# Minibinder edits against a Methylobacterium autotransporter-associated beta strand repeat-containing protein

Target sequence: LAGGTLSVARDANLGAARGPLAFDGGTLQVTGTAFTATTRPITWSQNGGGLDIADPANTFTLAQALSGPGSLTKLGPGTLTLAGTNTYTGPTTLAAGTLLARGGQAIGDLSAVTVAAGATLALADSETVGSLAGQGRVALGAAR

Starting binder, 72 residues: DSDNEPLVDLRVPAREIALDGGTLRFVRPSGRVVDASSDDVVRLWLDPDRREAVPRMSPAAAAALRRRLAAN

Co-folded model of the target and the binder:
Amino acid sequence: LAGGTLSVARDANLGAARGPLAFDGGTLQVTGTAFTATTRPITWSQNGGGLDIADPANTFTLAQALSGPGSLTKLGPGTLTLAGTNTYTGPTTLAAGTLLARGGQAIGDLSAVTVAAGATLALADSETVGSLAGQGRVALGAAR
Amino acid sequence: DSDNEPLVDLRVPAREIALDGGTLRFVRPSGRVVDASSDDVVRLWLDPDRREAVPRMSPAAAAALRRRLAAN
């Protein structure tokens, strides 16, 4: 995914099972509520990537480790859960909806986190962030 | 000798942090609110199990925030 947006409703729409997902500045949009996780290997480039969870009722989980200097952008009204051990150092931008951080290392410790108006960073486990900014909110009690 | 300003971690009760541009608004479990400037915070540890946020800041900024916590 090198720029632009790829919109899918099912893991099979991404091609052969277990084929890798490579993010190089592009956005994966997940529509509907049937596609809630992938086991595909993920490559995270210096250009980073975006996840657009288009349905407010959907929660999409990434358990893969994201690393390197790239950024992460969360879009759409749905929920993105980060459950991997993520070491990426680029900024984290929550443009809409909810990003749920689970596992204790879901957000890179040095990441500058921006939470837009109406968006929420929810924490299931403790996290360190490099900074917080924006017009949204961080919920410490809601994701238990 | 060059001086490194010592930084301290200040435990702030928070069930939520509301963000308002350059302001971090810590909403305590009681519902009472205290503010800190994001410019004062070097790093932030967030602990949902304890309902605490732990900003790292200069001793002067921490003392001012601690004073606001006591007054509010």
């Amino acid at each position: 995914l090198a720029g632009g947006t790829l919109s899918v409703a099912r893991d099979a729409n991404l091609g052969a099972a277990r084929g890798p997902l490579a993010f190089d500045g592009g956005t994966l949009q997940v529509t509907g509520t049937a596609f809630t996780a992938t086991t595909r290997p993920i490559t995270w480039s210096q250009n980073g990537g975006g996840l657009d969870i288009a349905d407010p009722a959907n929660t999409f989980t990434l358990a893969q480790a994201l690393s390197g200097p790239g950024s992460l952008t969360k879009l759409g009204p749905g929920t993105l859960t980060l459950a991997g051990t993520n070491t990426y150092t680029g900024p984290t931008t929550l443009a809409a909806g909810t990003l749920l951080a689970r596992g204790g290392q879901a957000i890179g410790d040095l990441s500058a986190v921006t939470v837009a108006a109406g968006a929420t960073l929810a924490l299931a486990d403790s996290e360190t962030v490099g900074s917080l900014a924006g017009q949204g909110r961080v919920a410490l009690g809601a994701a238990r | 000798d060059s001086d490194n300003e010592p930084l301290v971690d200040l435990r702030v009760p928070a069930r939520e942090i509301a963000l308002d541009g350059g302001t971090l608004r810590f909403v305590r479990p009681s519902g009472r609110v205290v503010d800190a400037s994001s410019d004062d915070v070097v790093r932030l540890w967030l602990d949902p199990d304890r309902r605490e946020a732990v900003p790292r800041m200069s001793p002067a900024a921490a003392a001012a925030l601690r004073r606001r916590l006591a007054a509010n």

The site lay near the target's C-terminus, in strands and loops from Val115 to Arg144. Binder strand 2 paired with the backbone at target Gly136, Val138 and Leu140, while binder strand 5 paired with target Glu127 and Val129. Every residue numbered above 100 belongs to the target, and the rest to the binder.

All structures and outcomes here were computed, and none was measured in an assay. Each mutant was made from, and compared with, the best design up to that point, called the working design.

## Asp49→Glu

Asp49→Glu was predicted to be neutral and was not kept. This binder loop aspartate had formed a salt bridge with target Arg144, whereas the longer glutamate found no lasting partner. The bridge apparently contributed little in the starting design.

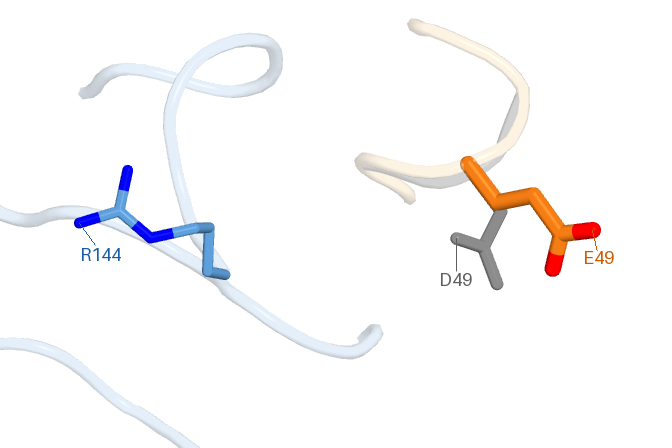
Asp49→Glu beside target Arg144, with the old side chain gray, the new one orange and target residues blue. Here and below, any dashes link polar atoms that lie close in one sampled model; some don't hold up in repeat predictions, and the text doesn't count them.

## Pro48→Arg

With Pro48→Arg, predicted affinity increased, and the mutant became the working design. The loop proline had rested against target Leu123, Asp125, Ser126 and Leu140. Arginine donated hydrogen bonds to the backbone of Leu123, Leu140 and Ala142, bonded to Ser126 through its own backbone, and extended the packing to Gly141 and Arg144. Binder Arg51 also settled against target Ala142 and Ala143. A guanidinium group suits exposed carbonyls, which probably outweighed the like charge of nearby Arg144.

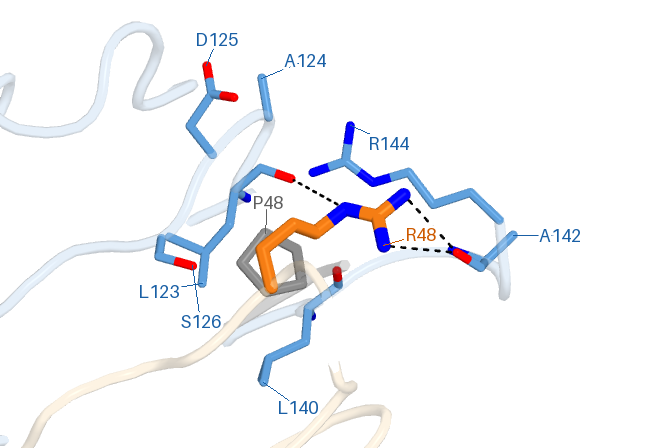
Pro48→Arg among target Leu123, Ser126, Leu140, Ala142 and Arg144.

## Leu46→Val

The Leu46→Val mutant scored far below the working design. Valine retained the strand 5 pairing with target Glu127 and the packing on Leu123, even adding contacts with Leu140 and Ser126. However, binder Leu24 lost target Leu132, Arg48 shifted from Leu123 to Ala124, and Arg51 left Ala142. The shorter, beta-branched side chain may have filled the space poorly and unsettled its neighbors.

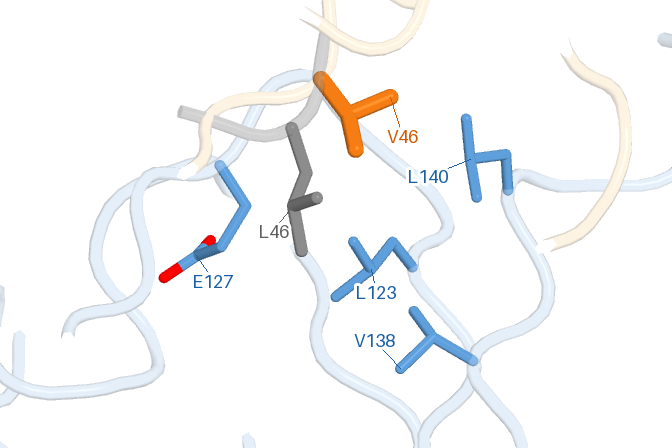
Leu46→Val with target Leu123, Glu127, Val138 and Leu140.

## Arg15→Leu and Arg48→Glu

Together, Arg15→Leu and Arg48→Glu were predicted to be strongly deleterious. Position 15 in strand 2 kept its backbone bond to target Leu140. Glu48 gained a salt bridge with Arg144 but gave up the hydrogen bonds to the backbone of Leu123, Leu140 and Ala142, and binder Arg51 lost its packing. A carboxylate cannot donate to carbonyls, a plausible cause of the drop, although the two edits were not separated.

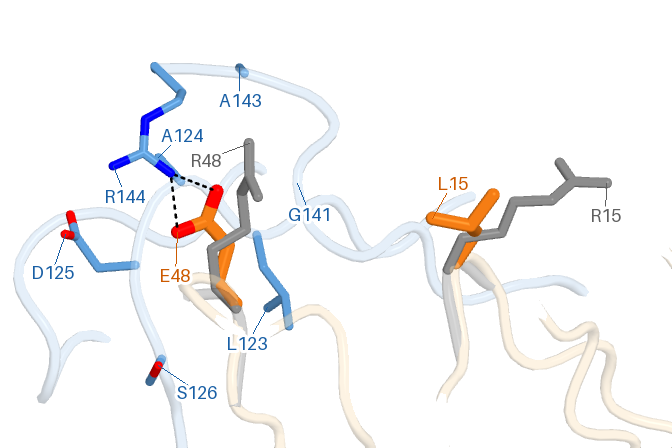
Arg48→Glu, made with Arg15→Leu, near target Leu123, Asp125, Gly141 and Arg144.

## Gly21→Glu, Ser38→Asp and Val42→Ile

Predicted affinity decreased sharply with Gly21→Glu, Ser38→Asp and Val42→Ile. In the loop after strand 2, Glu21 exchanged the glycine's backbone bond to target Gly134 for packing on Gln135. Positions 38 and 42 lost faint contacts with Leu132 and Gly130, respectively. The loop may have needed glycine's conformational freedom, but no single edit could be blamed.

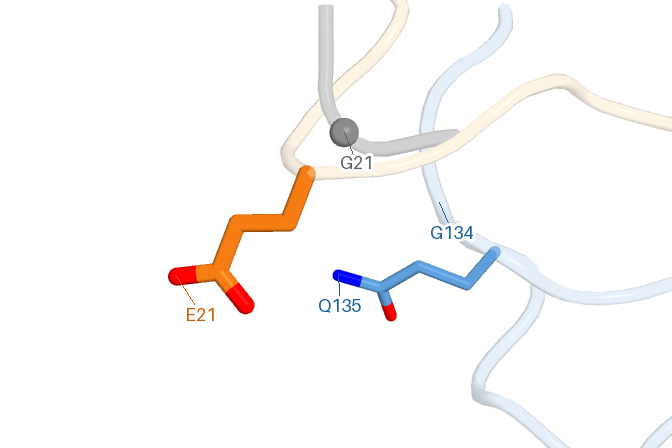
Gly21→Glu beside target Gly134 and Gln135.

## Glu16→Ala and Asp47→Arg

The mutant carrying Glu16→Ala and Asp47→Arg scored well below the working design. Glu16 in strand 2 had lain along target Arg137 and formed a salt bridge with it, while alanine only grazed that area. Position 47 remained marginal to Ser126 and Leu140, yet its neighbor Arg48 lost its bonds to target Leu140 and Ala142. The missing bridge, the new positive charge beside Arg48, or both could have been responsible.

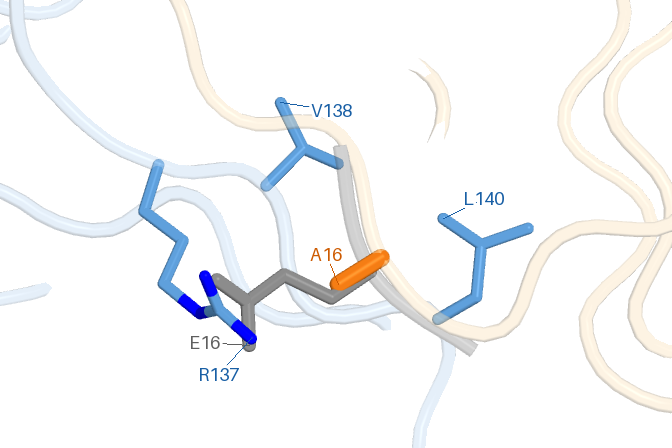
Glu16→Ala with target Arg137, Val138 and Leu140.

## Arg48→Tyr

Arg48→Tyr decreased predicted affinity. The ring lay against target residues Leu123 through Ser126 and against Leu140, but it replaced none of arginine's hydrogen bonds to the target backbone. Binder Asp49 also lost its bridge to Arg144, and Arg51 moved from Ala142 to Gly141. Aromatic packing seemed a poor substitute for a flexible hydrogen-bond donor here.

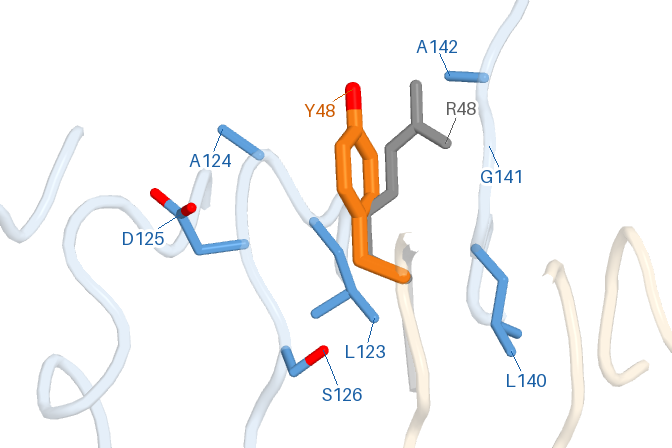
Arg48→Tyr among target Leu123, Asp125, Ser126, Leu140 and Ala142.

## Trp45→Tyr and Pro55→Leu

The pair Trp45→Tyr and Pro55→Leu was predicted to be beneficial, and both edits entered the working design. In strand 5, tryptophan had by now been packing only on target Thr128. Tyrosine spanned Ser126, Glu127 and Thr128, and binder Leu44 gained contact with Ser131. The smaller ring may have fitted this polar surface more closely. Position 55 in strand 6 stayed off the target, but replacing its proline could have helped the binder's fold, so the credit remained with the pair.

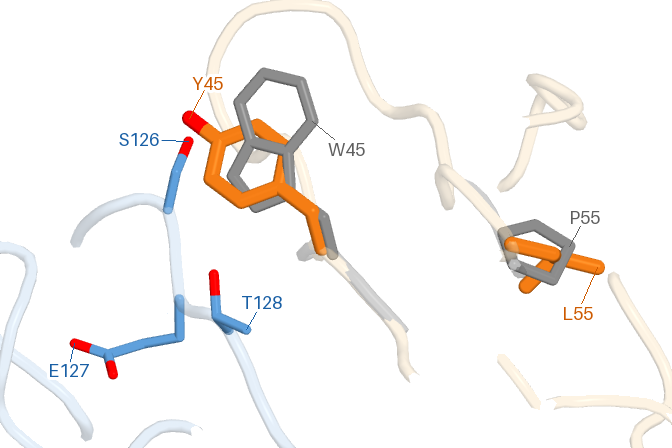
Trp45→Tyr, made with Pro55→Leu, against target Ser126, Glu127 and Thr128.

## Val33→Ala, Ser37→Asp and Val42→Thr

Combining Val33→Ala, Ser37→Asp and Val42→Thr left predicted affinity about unchanged, and the edits were set aside. Positions 33 and 37 in strand 4 had no persistent contact with the target before or after. Thr42 in strand 5 brushed target Gly130, as valine had.

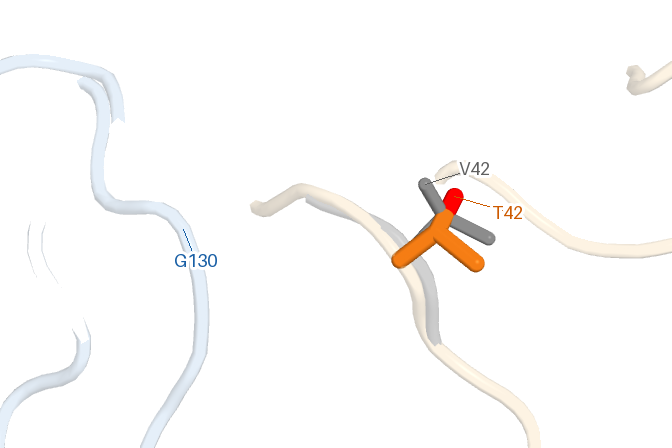
Val42→Thr near target Gly130.

## Gly21→Tyr and Leu46→Gln

Gly21→Tyr with Leu46→Gln was predicted to be highly deleterious. The complex could not be modelled reliably, so the new contacts were unknown. Gly21 had bonded to target Gly134, and Leu46 had covered Leu123 while pairing with Glu127. A bulky ring in the loop or a polar amide on that hydrophobic patch might each have disrupted binding.

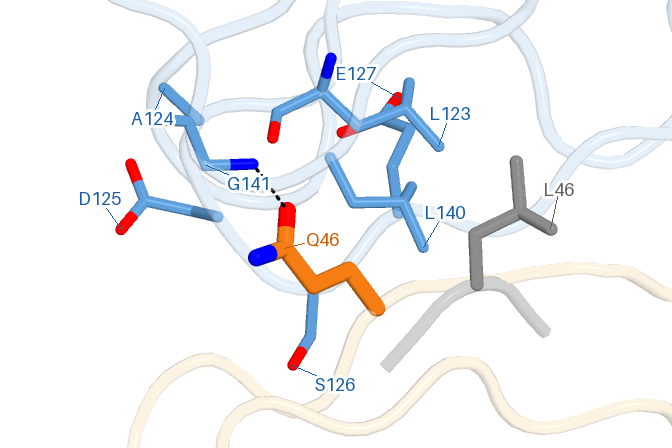
Leu46→Gln with target Leu123, Glu127 and Leu140.

## Val42→Thr

On its own, Val42→Thr scored level with the working design and was not adopted. Threonine has nearly the shape of valine and made the same glancing contact with target Gly130. Its hydroxyl apparently mattered little at the rim of the site.

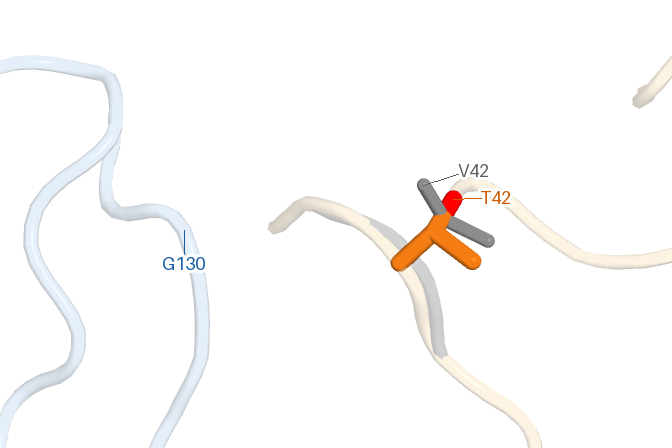
Val42→Thr beside target Gly130.

## Arg48→Gln

The Arg48→Gln mutant scored below the working design. Glutamine packed on target Leu123, Ala124 and Asp125 and kept the backbone bond to Ser126, but lost arginine's side-chain hydrogen bonds. Binder Arg51 came away from Ala142 and Ala143, and new contacts from Leu46 to Leu132 and Asp47 to Ser126 did not compensate. An amide can donate hydrogen bonds, so arginine's advantage probably also involved its reach and charge.

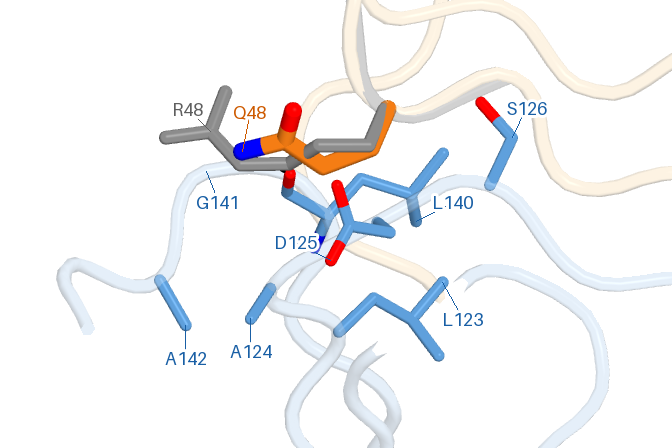
Arg48→Gln among target Leu123, Ala124, Asp125, Leu140 and Ala142.

## Asp1→Gln, Val33→Ala and Val42→Thr

Predicted affinity increased with Asp1→Gln, Val33→Ala and Val42→Thr, and all three were carried forward. The N-terminal residue and position 33 had no stable target contact, and Thr42 still only skimmed target Gly130, so the contacts did not explain the gain. The last two edits had appeared in a neutral mutant, which hinted at a role for Asp1→Gln, but that mutant also carried Ser37→Asp.

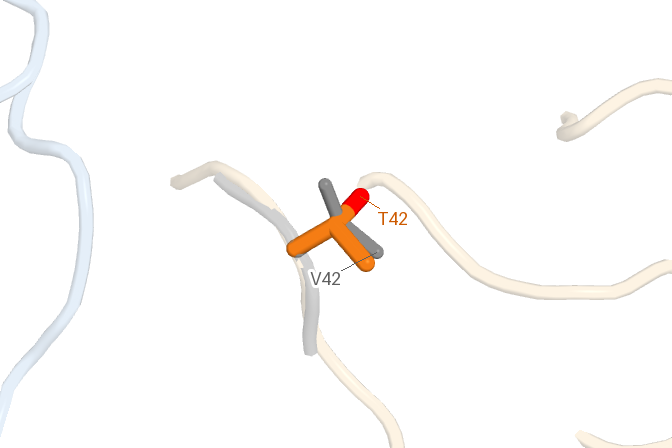
Val42→Thr, with no target residue close enough to be drawn.

## Leu19→Trp, Leu44→Phe and Leu46→Glu

With Leu19→Trp, Leu44→Phe and Leu46→Glu, the mutant scored far below the working design. No trustworthy binding arrangement emerged. The leucines had formed much of the hydrophobic interface: Leu19 on target Val115, Ala133 and Gly136, Leu44 on Val129, Ser131 and Leu132, and Leu46 on Leu123. Crowding by the rings or burial of a charge could have caused the decline, but this mutant could not distinguish them.

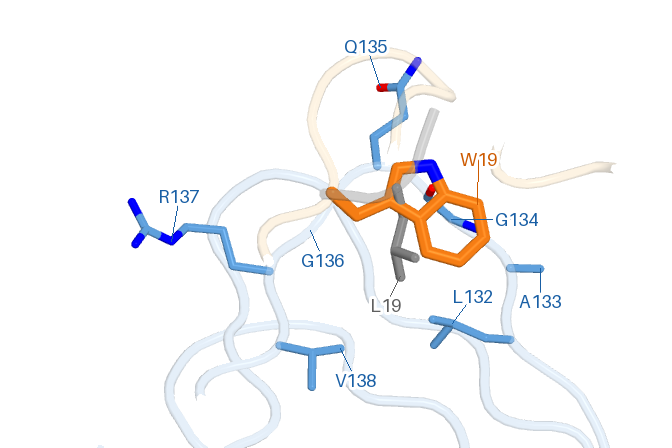
Leu19→Trp beside the target stretch from Leu132 to Val138.

## Glu16→Lys

Glu16→Lys was predicted to be severely deleterious. It replaced the packing and salt bridge at target Arg137 with a close approach of like charges. Binder Arg48 again lost its bonds to Leu140 and Ala142, as in the Glu16→Ala mutant. Because this edit stood alone, it suggested that Glu16 helped hold this whole end of the interface in place.

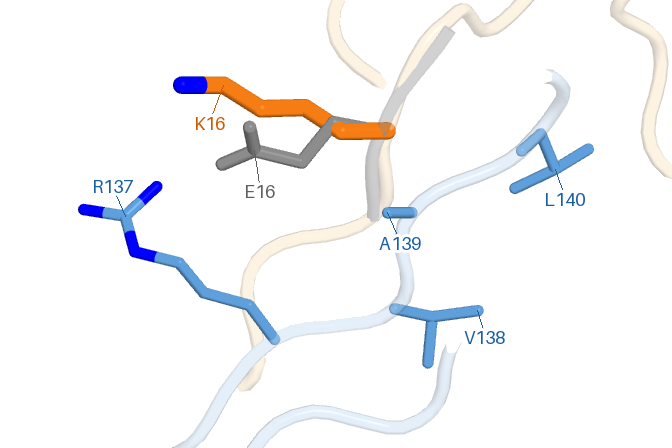
Glu16→Lys with target Arg137, Val138, Ala139 and Leu140.

## Leu44→Phe

Alone, Leu44→Phe was predicted to be neutral, so leucine stayed. Phenylalanine preserved the strand 5 pairing with target Val129 and the packing on Val129, Ser131 and Leu132, although binder Leu24 lost touch with Leu132. This tolerance pointed to Leu19→Trp, Leu46→Glu or the combination as the source of the triple mutant's decline.

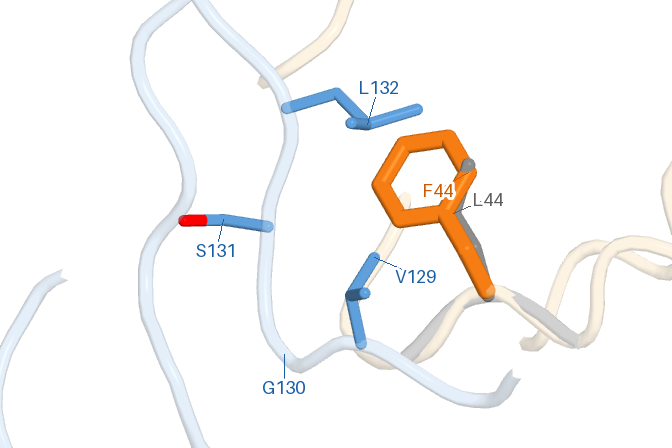
Leu44→Phe against target Val129, Gly130, Ser131 and Leu132.

## The final design

The best design overall carried Asp1→Gln, Val33→Ala, Val42→Thr, Trp45→Tyr, Pro48→Arg and Pro55→Leu. It scored far above the starting binder, and its interface was predicted with confidence.

Final sequence: QSDNEPLVDLRVPAREIALDGGTLRFVRPSGRAVDASSDDVTRLYLDRDRREAVLRMSPAAAAALRRRLAAN

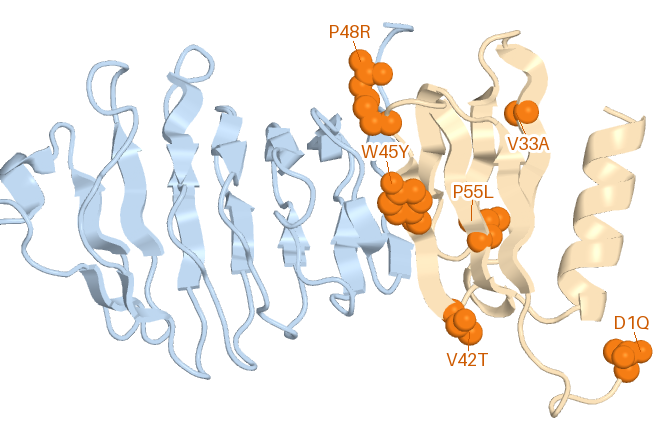
The final complex, with the target pale blue, the binder pale orange and side chains that differ from the start as orange spheres.

## What the target wanted from a binder

The predictions favored backbone pairing on both sides of the site: binder residues 15, 17 and 19–21 along target Gly134 to Leu140, and residues 44 and 46 along Val129 and Glu127. Hydrophobic Ile17, Leu19, Leu24, Leu44 and Leu46 supplied the packing. Position 44 accepted phenylalanine, whereas position 46 did best as leucine and fared badly even as valine.

Among polar contacts, the predictions favored glutamate at 16 facing target Arg137, and arginine at 48 reaching the backbone of Leu123, Leu140 and Ala142. Tyrosine at 45 was favored in company with Leu55, while the edits at 42 and 49 mattered little on their own.

The predictions argued against a positive charge at 16 and against giving up Arg48. Side chains at 21, tryptophan at 19 and polar residues at 46 also looked risky, although they were tested only alongside other edits.